The target is small ribosomal subunit protein uS7 from Desulfotalea psychrophila.

Target sequence: MSRRKTIEKRPVTPDPRFNSVLVAKFTNGLMERGKKSLAQRIFYDAMDLVADRMKDEEPLTVFEEAMEKVRPRVEVKSRRVGGATYQVPMEIRQARRNALAIRWIISYAKSRSGKCMSEKLASEVMDAFNNRGAAVKKRDDTHRMAEANKAFAHYRW

Starting minibinder sequence: ESEEEREERARRLAQEVYNFLLNRYGNVEELGRDENGIYYFRFKDGSVWYVPPEDLERLLDILQR

The predicted pose of the binder on its target:
Amino acid sequence: MSRRKTIEKRPVTPDPRFNSVLVAKFTNGLMERGKKSLAQRIFYDAMDLVADRMKDEEPLTVFEEAMEKVRPRVEVKSRRVGGATYQVPMEIRQARRNALAIRWIISYAKSRSGKCMSEKLASEVMDAFNNRGAAVKKRDDTHRMAEANKAFAHYRW
Amino acid sequence: ESEEEREERARRLAQEVYNFLLNRYGNVEELGRDENGIYYFRFKDGSVWYVPPEDLERLLDILQR
Repeated sequence: MSRRKTIEKRPVTPDPRFNSVLVAKFTNGLMERGKKSLAQRIFYDAMDLVADRMKDEEPLTVFEEAMEKVRPRVEVKSRRVGGATYQVPMEIRQARRNALAIRWIISYAKSRSGKCMSEKLASEVMDAFNNRGAAVKKRDDTHRMAEANKAFAHYRW
Repeated sequence: ESEEEREERARRLAQEVYNFLLNRYGNVEELGRDENGIYYFRFKDGSVWYVPPEDLERLLDILQR
């Protein structure tokens, strides 16, 4: 029997405005070169834009719903069996679902035209809330790739 | 169909998949082929899809519908 000490994850402190661990994790994903204050400003400015454009919605609710729309349930992983390569559908554990949704929203916000990251992020978040935009399309296509390979589900590990 | 014809068709299908992804996202970065003949599509978000040549037509059909 092998015993290994598991290193406990450092707890993520909730953000100071919304008191949300999810917002804190998202802001960590926005951070470049350790510039947490800049990442927070970008996110909060984006939430102010959401609040201004969607006056009937709380910005935190819009963000949480956008995250839920982008979170993938299943993806393919490559597996080599007997010299052949297969794309095997795999369910995604919760921590990775969150990480992928954060990554996709940020990546595809950055890809938008425009100068201001806060505006690009607000637009991507609002589109995702409405089940639109490139991050939601990435989730959809990730699921379609898994569906296309469901015949290989028996190679799951 | 000759081996050369199969390989040419696979290249055309891979290009069609790439063009579809590029039009849909505007940010797919690379179509390539590894040493084992497996095609790969790298996305700007850092994710990569690996697709054997025989699977390209099915993938294109699924993506278009």

All structures and outcomes here are computed predictions, and none has been checked by experiment.

What does W49->H do to the starting design, where this tryptophan on the binder's third strand rests against the target's D141?

Prediction: The variant is expected to be a much weaker binder, and it cannot be placed reliably on the target. Histidine is smaller and more polar, and probably cannot cover the same surface. The starting design remains the template, the best design so far and the base for the next mutations.

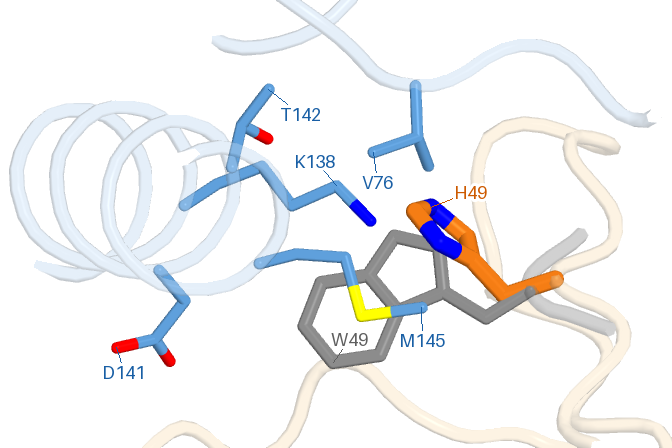
W49->H laid onto the template's pose, with the old side chain in gray, the new one in orange and target residues including D141 and M145 in blue. Only one of the repeated predictions is pictured each time, with dashes for its possible hydrogen bonds; the discussion ignores those that don't recur across predictions.

The binder's loop residue D45 touches target W104, hydrogen-bonds to Y108 and forms a salt bridge with K138. How does D45->L fare?

Prediction: It comes out far behind, with no dependable binding geometry. Leucine is similar in size but can form neither the hydrogen bond nor the salt bridge, which likely explains the loss.

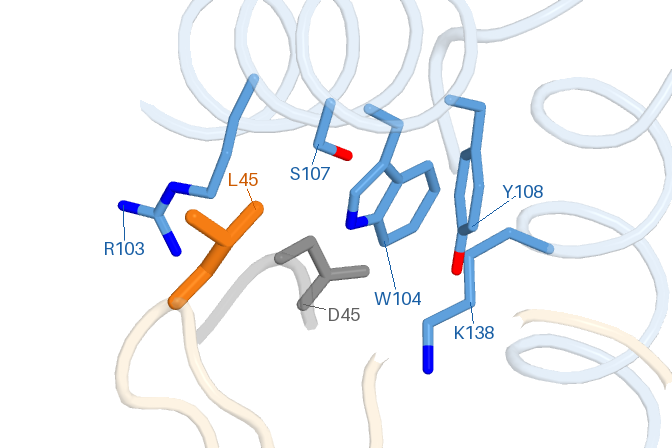
D45->L near target W104, Y108 and K138.

What about V17->I, Y50->F and E57->Q together? Binder Y50, on the third strand, hydrogen-bonds through its backbone to target Q87, while V17 in the first helix and E57 in the second have no lasting contact with the target.

Prediction: Weaker binding is expected, and the variant's placement is uncertain. Phenylalanine could still make a backbone bond, so the contacts do not explain the result.

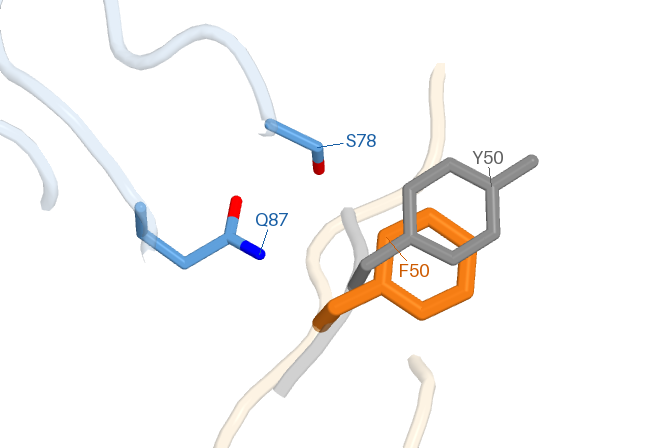
Y50->F beside target S78 and Q87.

D55, in the binder's second helix, only grazes target N149. What follows from D55->Q?

Prediction: This variant comes out far ahead and becomes the template. Q55 brushes target N149 and F152, and farther along the binder, I62 now touches target E147 while R65 forms a salt bridge with it. Binder Y25 loses some contact with target Y108, K137 and K138. Removing the negative charge may let the second helix settle better, although the light contacts of Q55 hardly explain so large a gain.

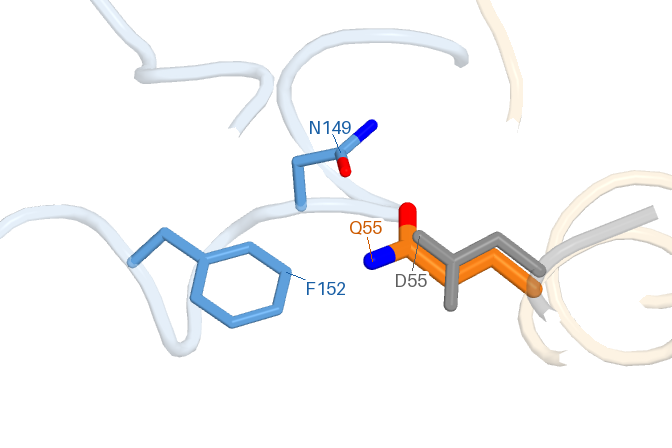
D55->Q with target N149 and F152.

What happens with R24->Q, W49->V and L63->Q? The binder's loop residue R24 forms a salt bridge with target D141, close to the positive K137 and R144. W49 lies against target D141 and M145, and L63, in the second helix, meets target D141 and R144.

Prediction: The result is expected to be a much weaker binder, and no clear complex emerges. All three mutations alter partners of target D141, so that patch is plausibly disrupted, but the blame cannot be divided among them.

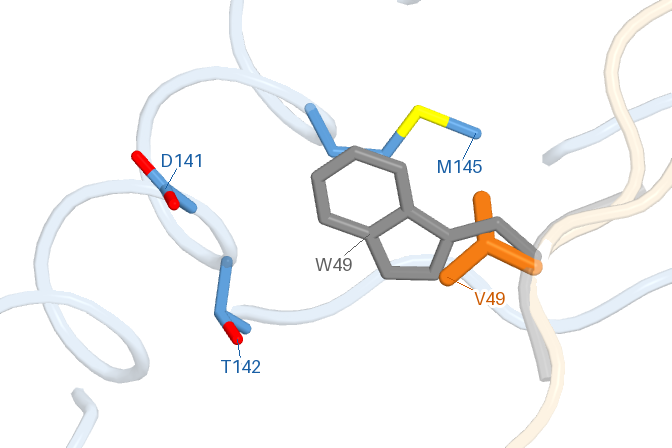
W49->V laid onto the template's pose, near target D141, T142 and M145.

Binder S47, on the third strand, hydrogen-bonds to target K138. In the second helix, I62 sits against target R144, E147 and A148, and Q64 skims R144. How do S47->D, I62->L and Q64->D compare with the template?

Prediction: Together they come out far behind. D47 gains salt bridges with target R103 and K138, but L62 retains only target A148, D64 has no stable contact, and binder R65 loses its salt bridge with target E147. A looser helix end may outweigh the new charge pairs, though no mutation is tested alone.

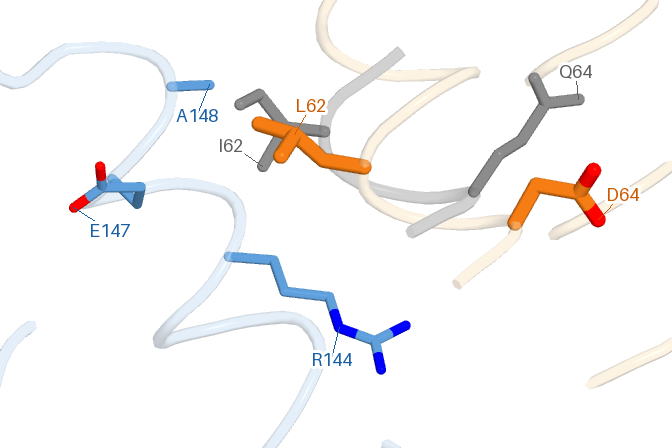
I62->L and Q64->D near target R144, E147 and A148.

What do F20->Y, N36->K and V48->T bring? These binder positions lie in the first helix, a loop and the third strand, respectively, and none consistently touches the target in the template.

Prediction: The variant is expected to be a stronger binder, and all three mutations enter the template. Y20 hydrogen-bonds to target R144, K36 sits near the similarly charged target R80, and T48 makes no lasting contact. The added tyrosine hydroxyl may contribute, but its effect is not separated from the others.

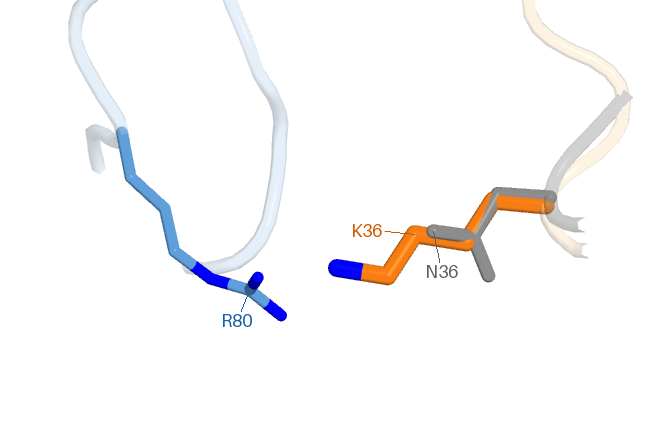
N36->K beside target R80.

Y40, on the binder's second strand, has no regular partner on the target. What is the effect of Y40->W?

Prediction: It comes out about level, and the template keeps Y40. Tryptophan does not engage the target either, which probably explains why the larger ring matters little.

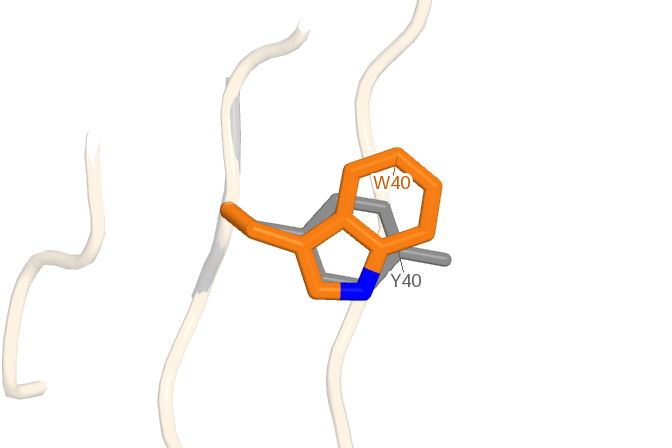
Y40->W, with no target residue close enough to draw.

How does the binder respond to W49->N, Y50->Q and L59->F? W49 covers target D141 and M145, Y50 lightly touches target S78, Q87 and M145, and L59, in the second helix, leans on target M145 and A148.

Prediction: The variant falls far behind and lacks a trustworthy pose. Replacing two aromatic rings with polar amides while enlarging L59 probably spoils the nonpolar fit around target M145.

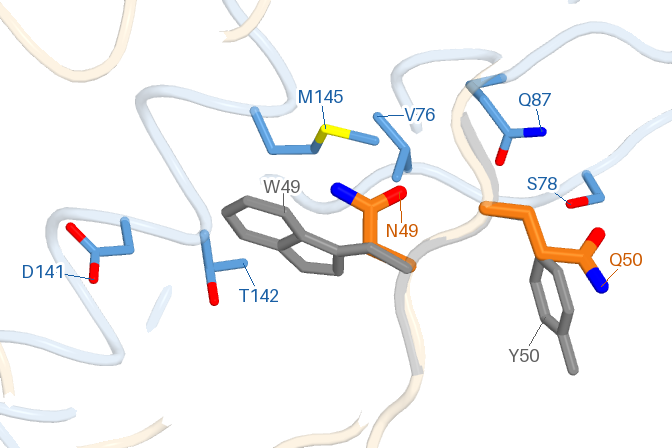
W49->N and Y50->Q laid onto the template's pose, near target Q87, D141 and M145.

Binder L63 rests against target R144 and hydrogen-bonds to it through the backbone. What does L63->D do?

Prediction: A much weaker binder is expected, with no well-defined position on the target. Aspartate could in principle pair with arginine, but this site seems to prefer a nonpolar side chain. The nearby target D141 may also repel the new charge.

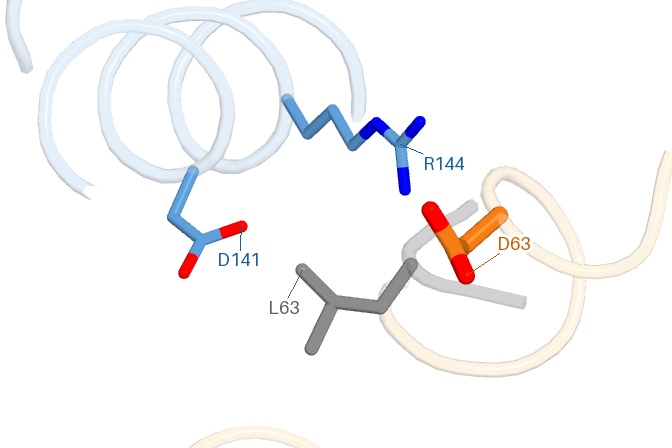
L63->D laid onto the template's pose, with target D141 and R144.

What about Y20->Q, which replaces the binder tyrosine that hydrogen-bonds to target R144?

Prediction: It comes out behind. Q20 has no persistent target contact. The backbone bond to target R144 shifts from binder L63 to I62, and binder N27 gains a hydrogen bond to the backbone of target A134. Glutamine may offer nothing to offset the lost ring and hydroxyl, although this does not show that the tyrosine's bond is required.

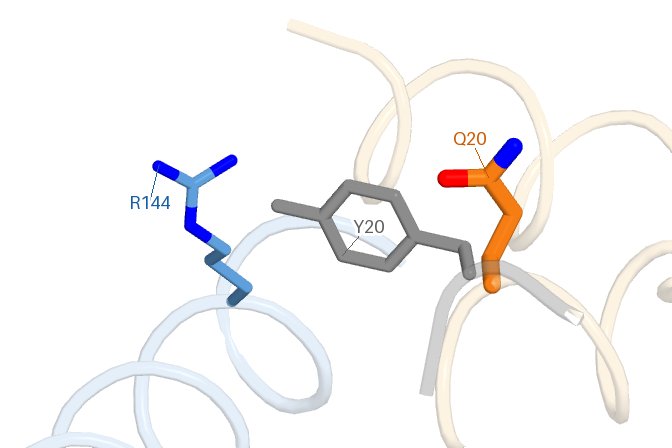
Y20->Q near target R144.

W49->F puts a different aromatic ring at the binder position that lies against target D141 and M145. How does it compare?

Prediction: The variant is expected to bind much more weakly, and its docking is unresolved. Aromatic character alone appears insufficient, so the breadth of tryptophan's double ring, or perhaps its NH group, may be what counts.

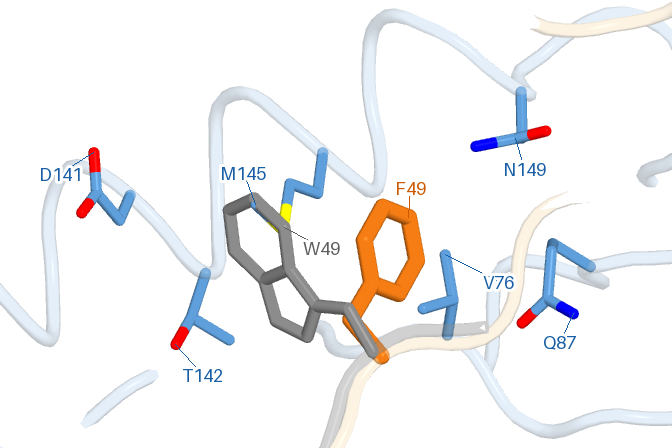
W49->F among target residues including D141, T142 and M145.

What comes of D45->I, Q55->M and L63->N? In the template, binder D45 engages target W104, Y108 and K138, Q55 lies against target F152, and L63 holds target R144.

Prediction: This combination lands far behind, without a credible bound arrangement. That agrees with the single mutations at 45 and 63, since it again removes a charged partner of target K138 and a nonpolar partner of R144. The effect of M55 cannot be read from it.

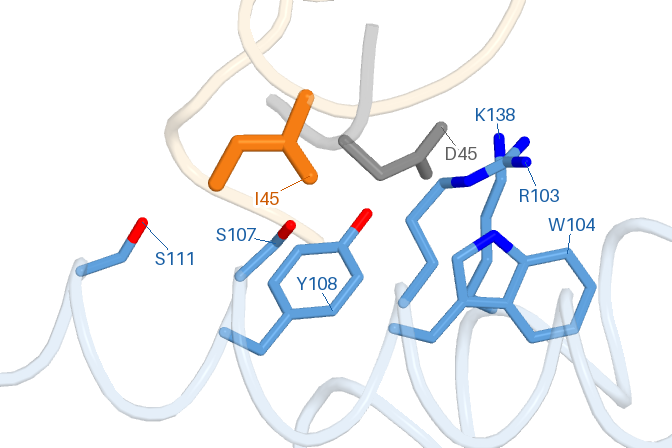
D45->I near target W104, Y108 and K138.

L21, in the binder's first helix, just reaches target D141. What changes with L21->I?

Prediction: Binding is expected to be about the same, and the template keeps L21. I21 loses the light contact, while binder Y25 comes to rest on target Y108. The position seems to tolerate either nonpolar shape.

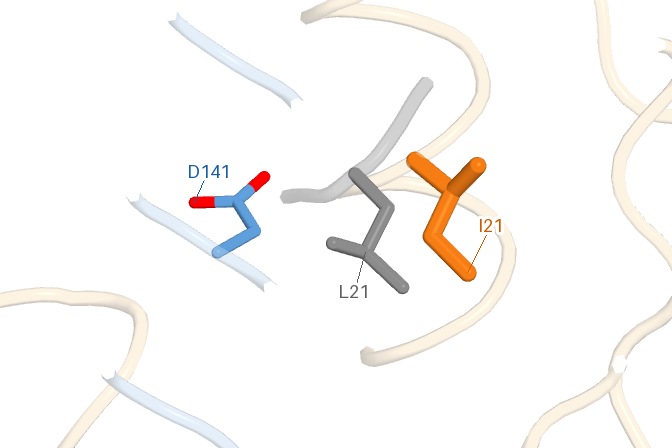
L21->I beside target D141.

F43, on the binder's second strand, presses against target K138. How does F43->N fare?

Prediction: It comes out far behind, and no reliable complex is found. The ring probably shelters the hydrocarbon part of the lysine and may also support the binder's own fold. A small, polar asparagine is poorly suited to either role.

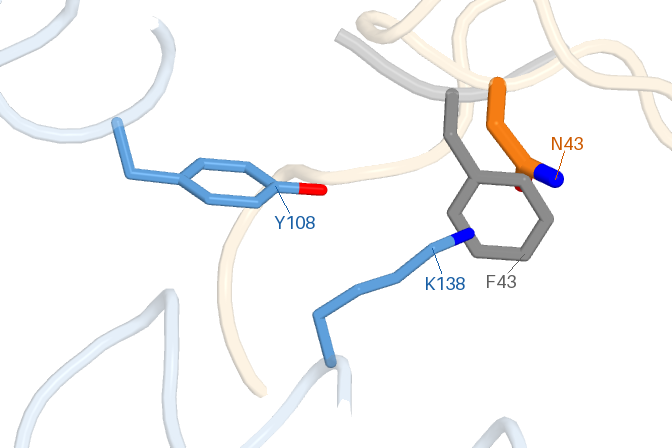
F43->N with target Y108 and K138.

What happens when V17->I, Y20->E and Y40->W are combined? Of these binder residues, only Y20 consistently reaches the target, through its hydrogen bond to R144.

Prediction: A stronger binder is expected, and this variant becomes the template. None of the new side chains holds a target contact, but binder I62 gains a backbone hydrogen bond to target R144. The Y20 bond is therefore dispensable in this setting. E20 might attract the arginine from a distance, or I17 and W40 might adjust the binder's internal packing, but the contacts do not settle the cause.

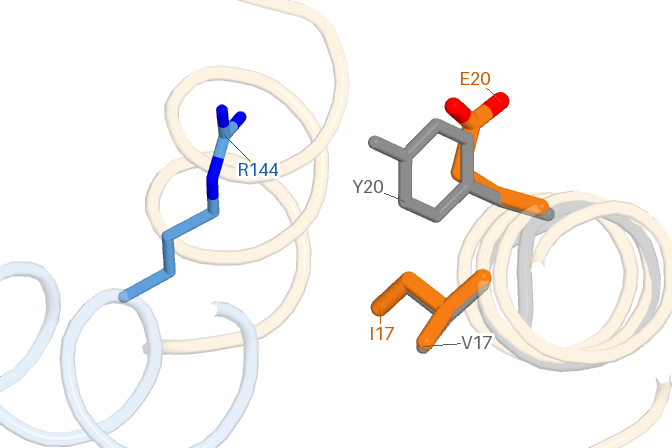
Y20->E and V17->I near target R144.

In this template, binder W49 still lies over target D141 and M145. What does W49->L do?

Prediction: The variant trails far behind, with no convincing placement on the target. Leucine is nonpolar but, like the other replacements tried here, smaller than tryptophan, which suggests that the site needs the full ring system.

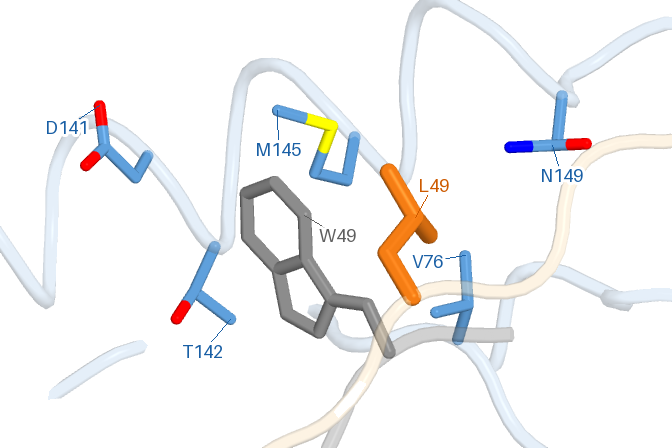
W49->L among target residues including D141, T142 and M145.

Which design comes out best overall?

It is the template carrying V17->I, F20->E, N36->K, Y40->W, V48->T and D55->Q. It is expected to be a much stronger binder than the starting design, and its interface is modelled with confidence.

Final sequence: ESEEEREERARRLAQEIYNELLNRYGNVEELGRDEKGIYWFRFKDGSTWYVPPEQLERLLDILQR

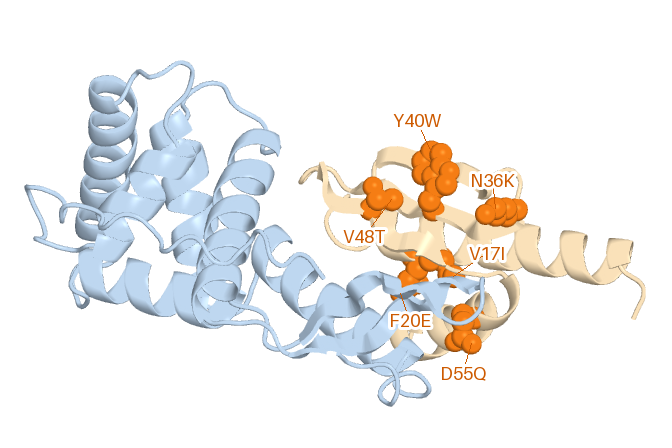
The final complex, with the target in pale blue, the binder in pale orange and the side chains that differ from the start as orange spheres.

What does this target want from a binder?

The predictions favor tryptophan at binder position 49, against target D141 and M145, and aspartate at 45, where it can bond to target Y108 and K138. They also favor phenylalanine at 43 beside target K138 and leucine at 63 along target R144. At 55, near target N149 and F152, neutral glutamine is strongly preferred to aspartate. Each of these preferences is supported by a single-mutation variant.

Other binder residues in the modelled interface were changed only in combinations, so their needs are less certain. These include the nonpolar L59 and I62 over the target helix from R144 to A148, R24 pairing with target D140 and D141, and S47 bonding to target K138. There appears to be more freedom at binder positions 21 and 40, where similar side chains are tolerated.

The predictions argue against shrinking binder W49, even to another aromatic or nonpolar residue, against making D45 nonpolar, and against putting small polar side chains at 43 or 63. They also give no reason to assume that an acid placed beside a positive target residue will help, especially when it costs existing packing.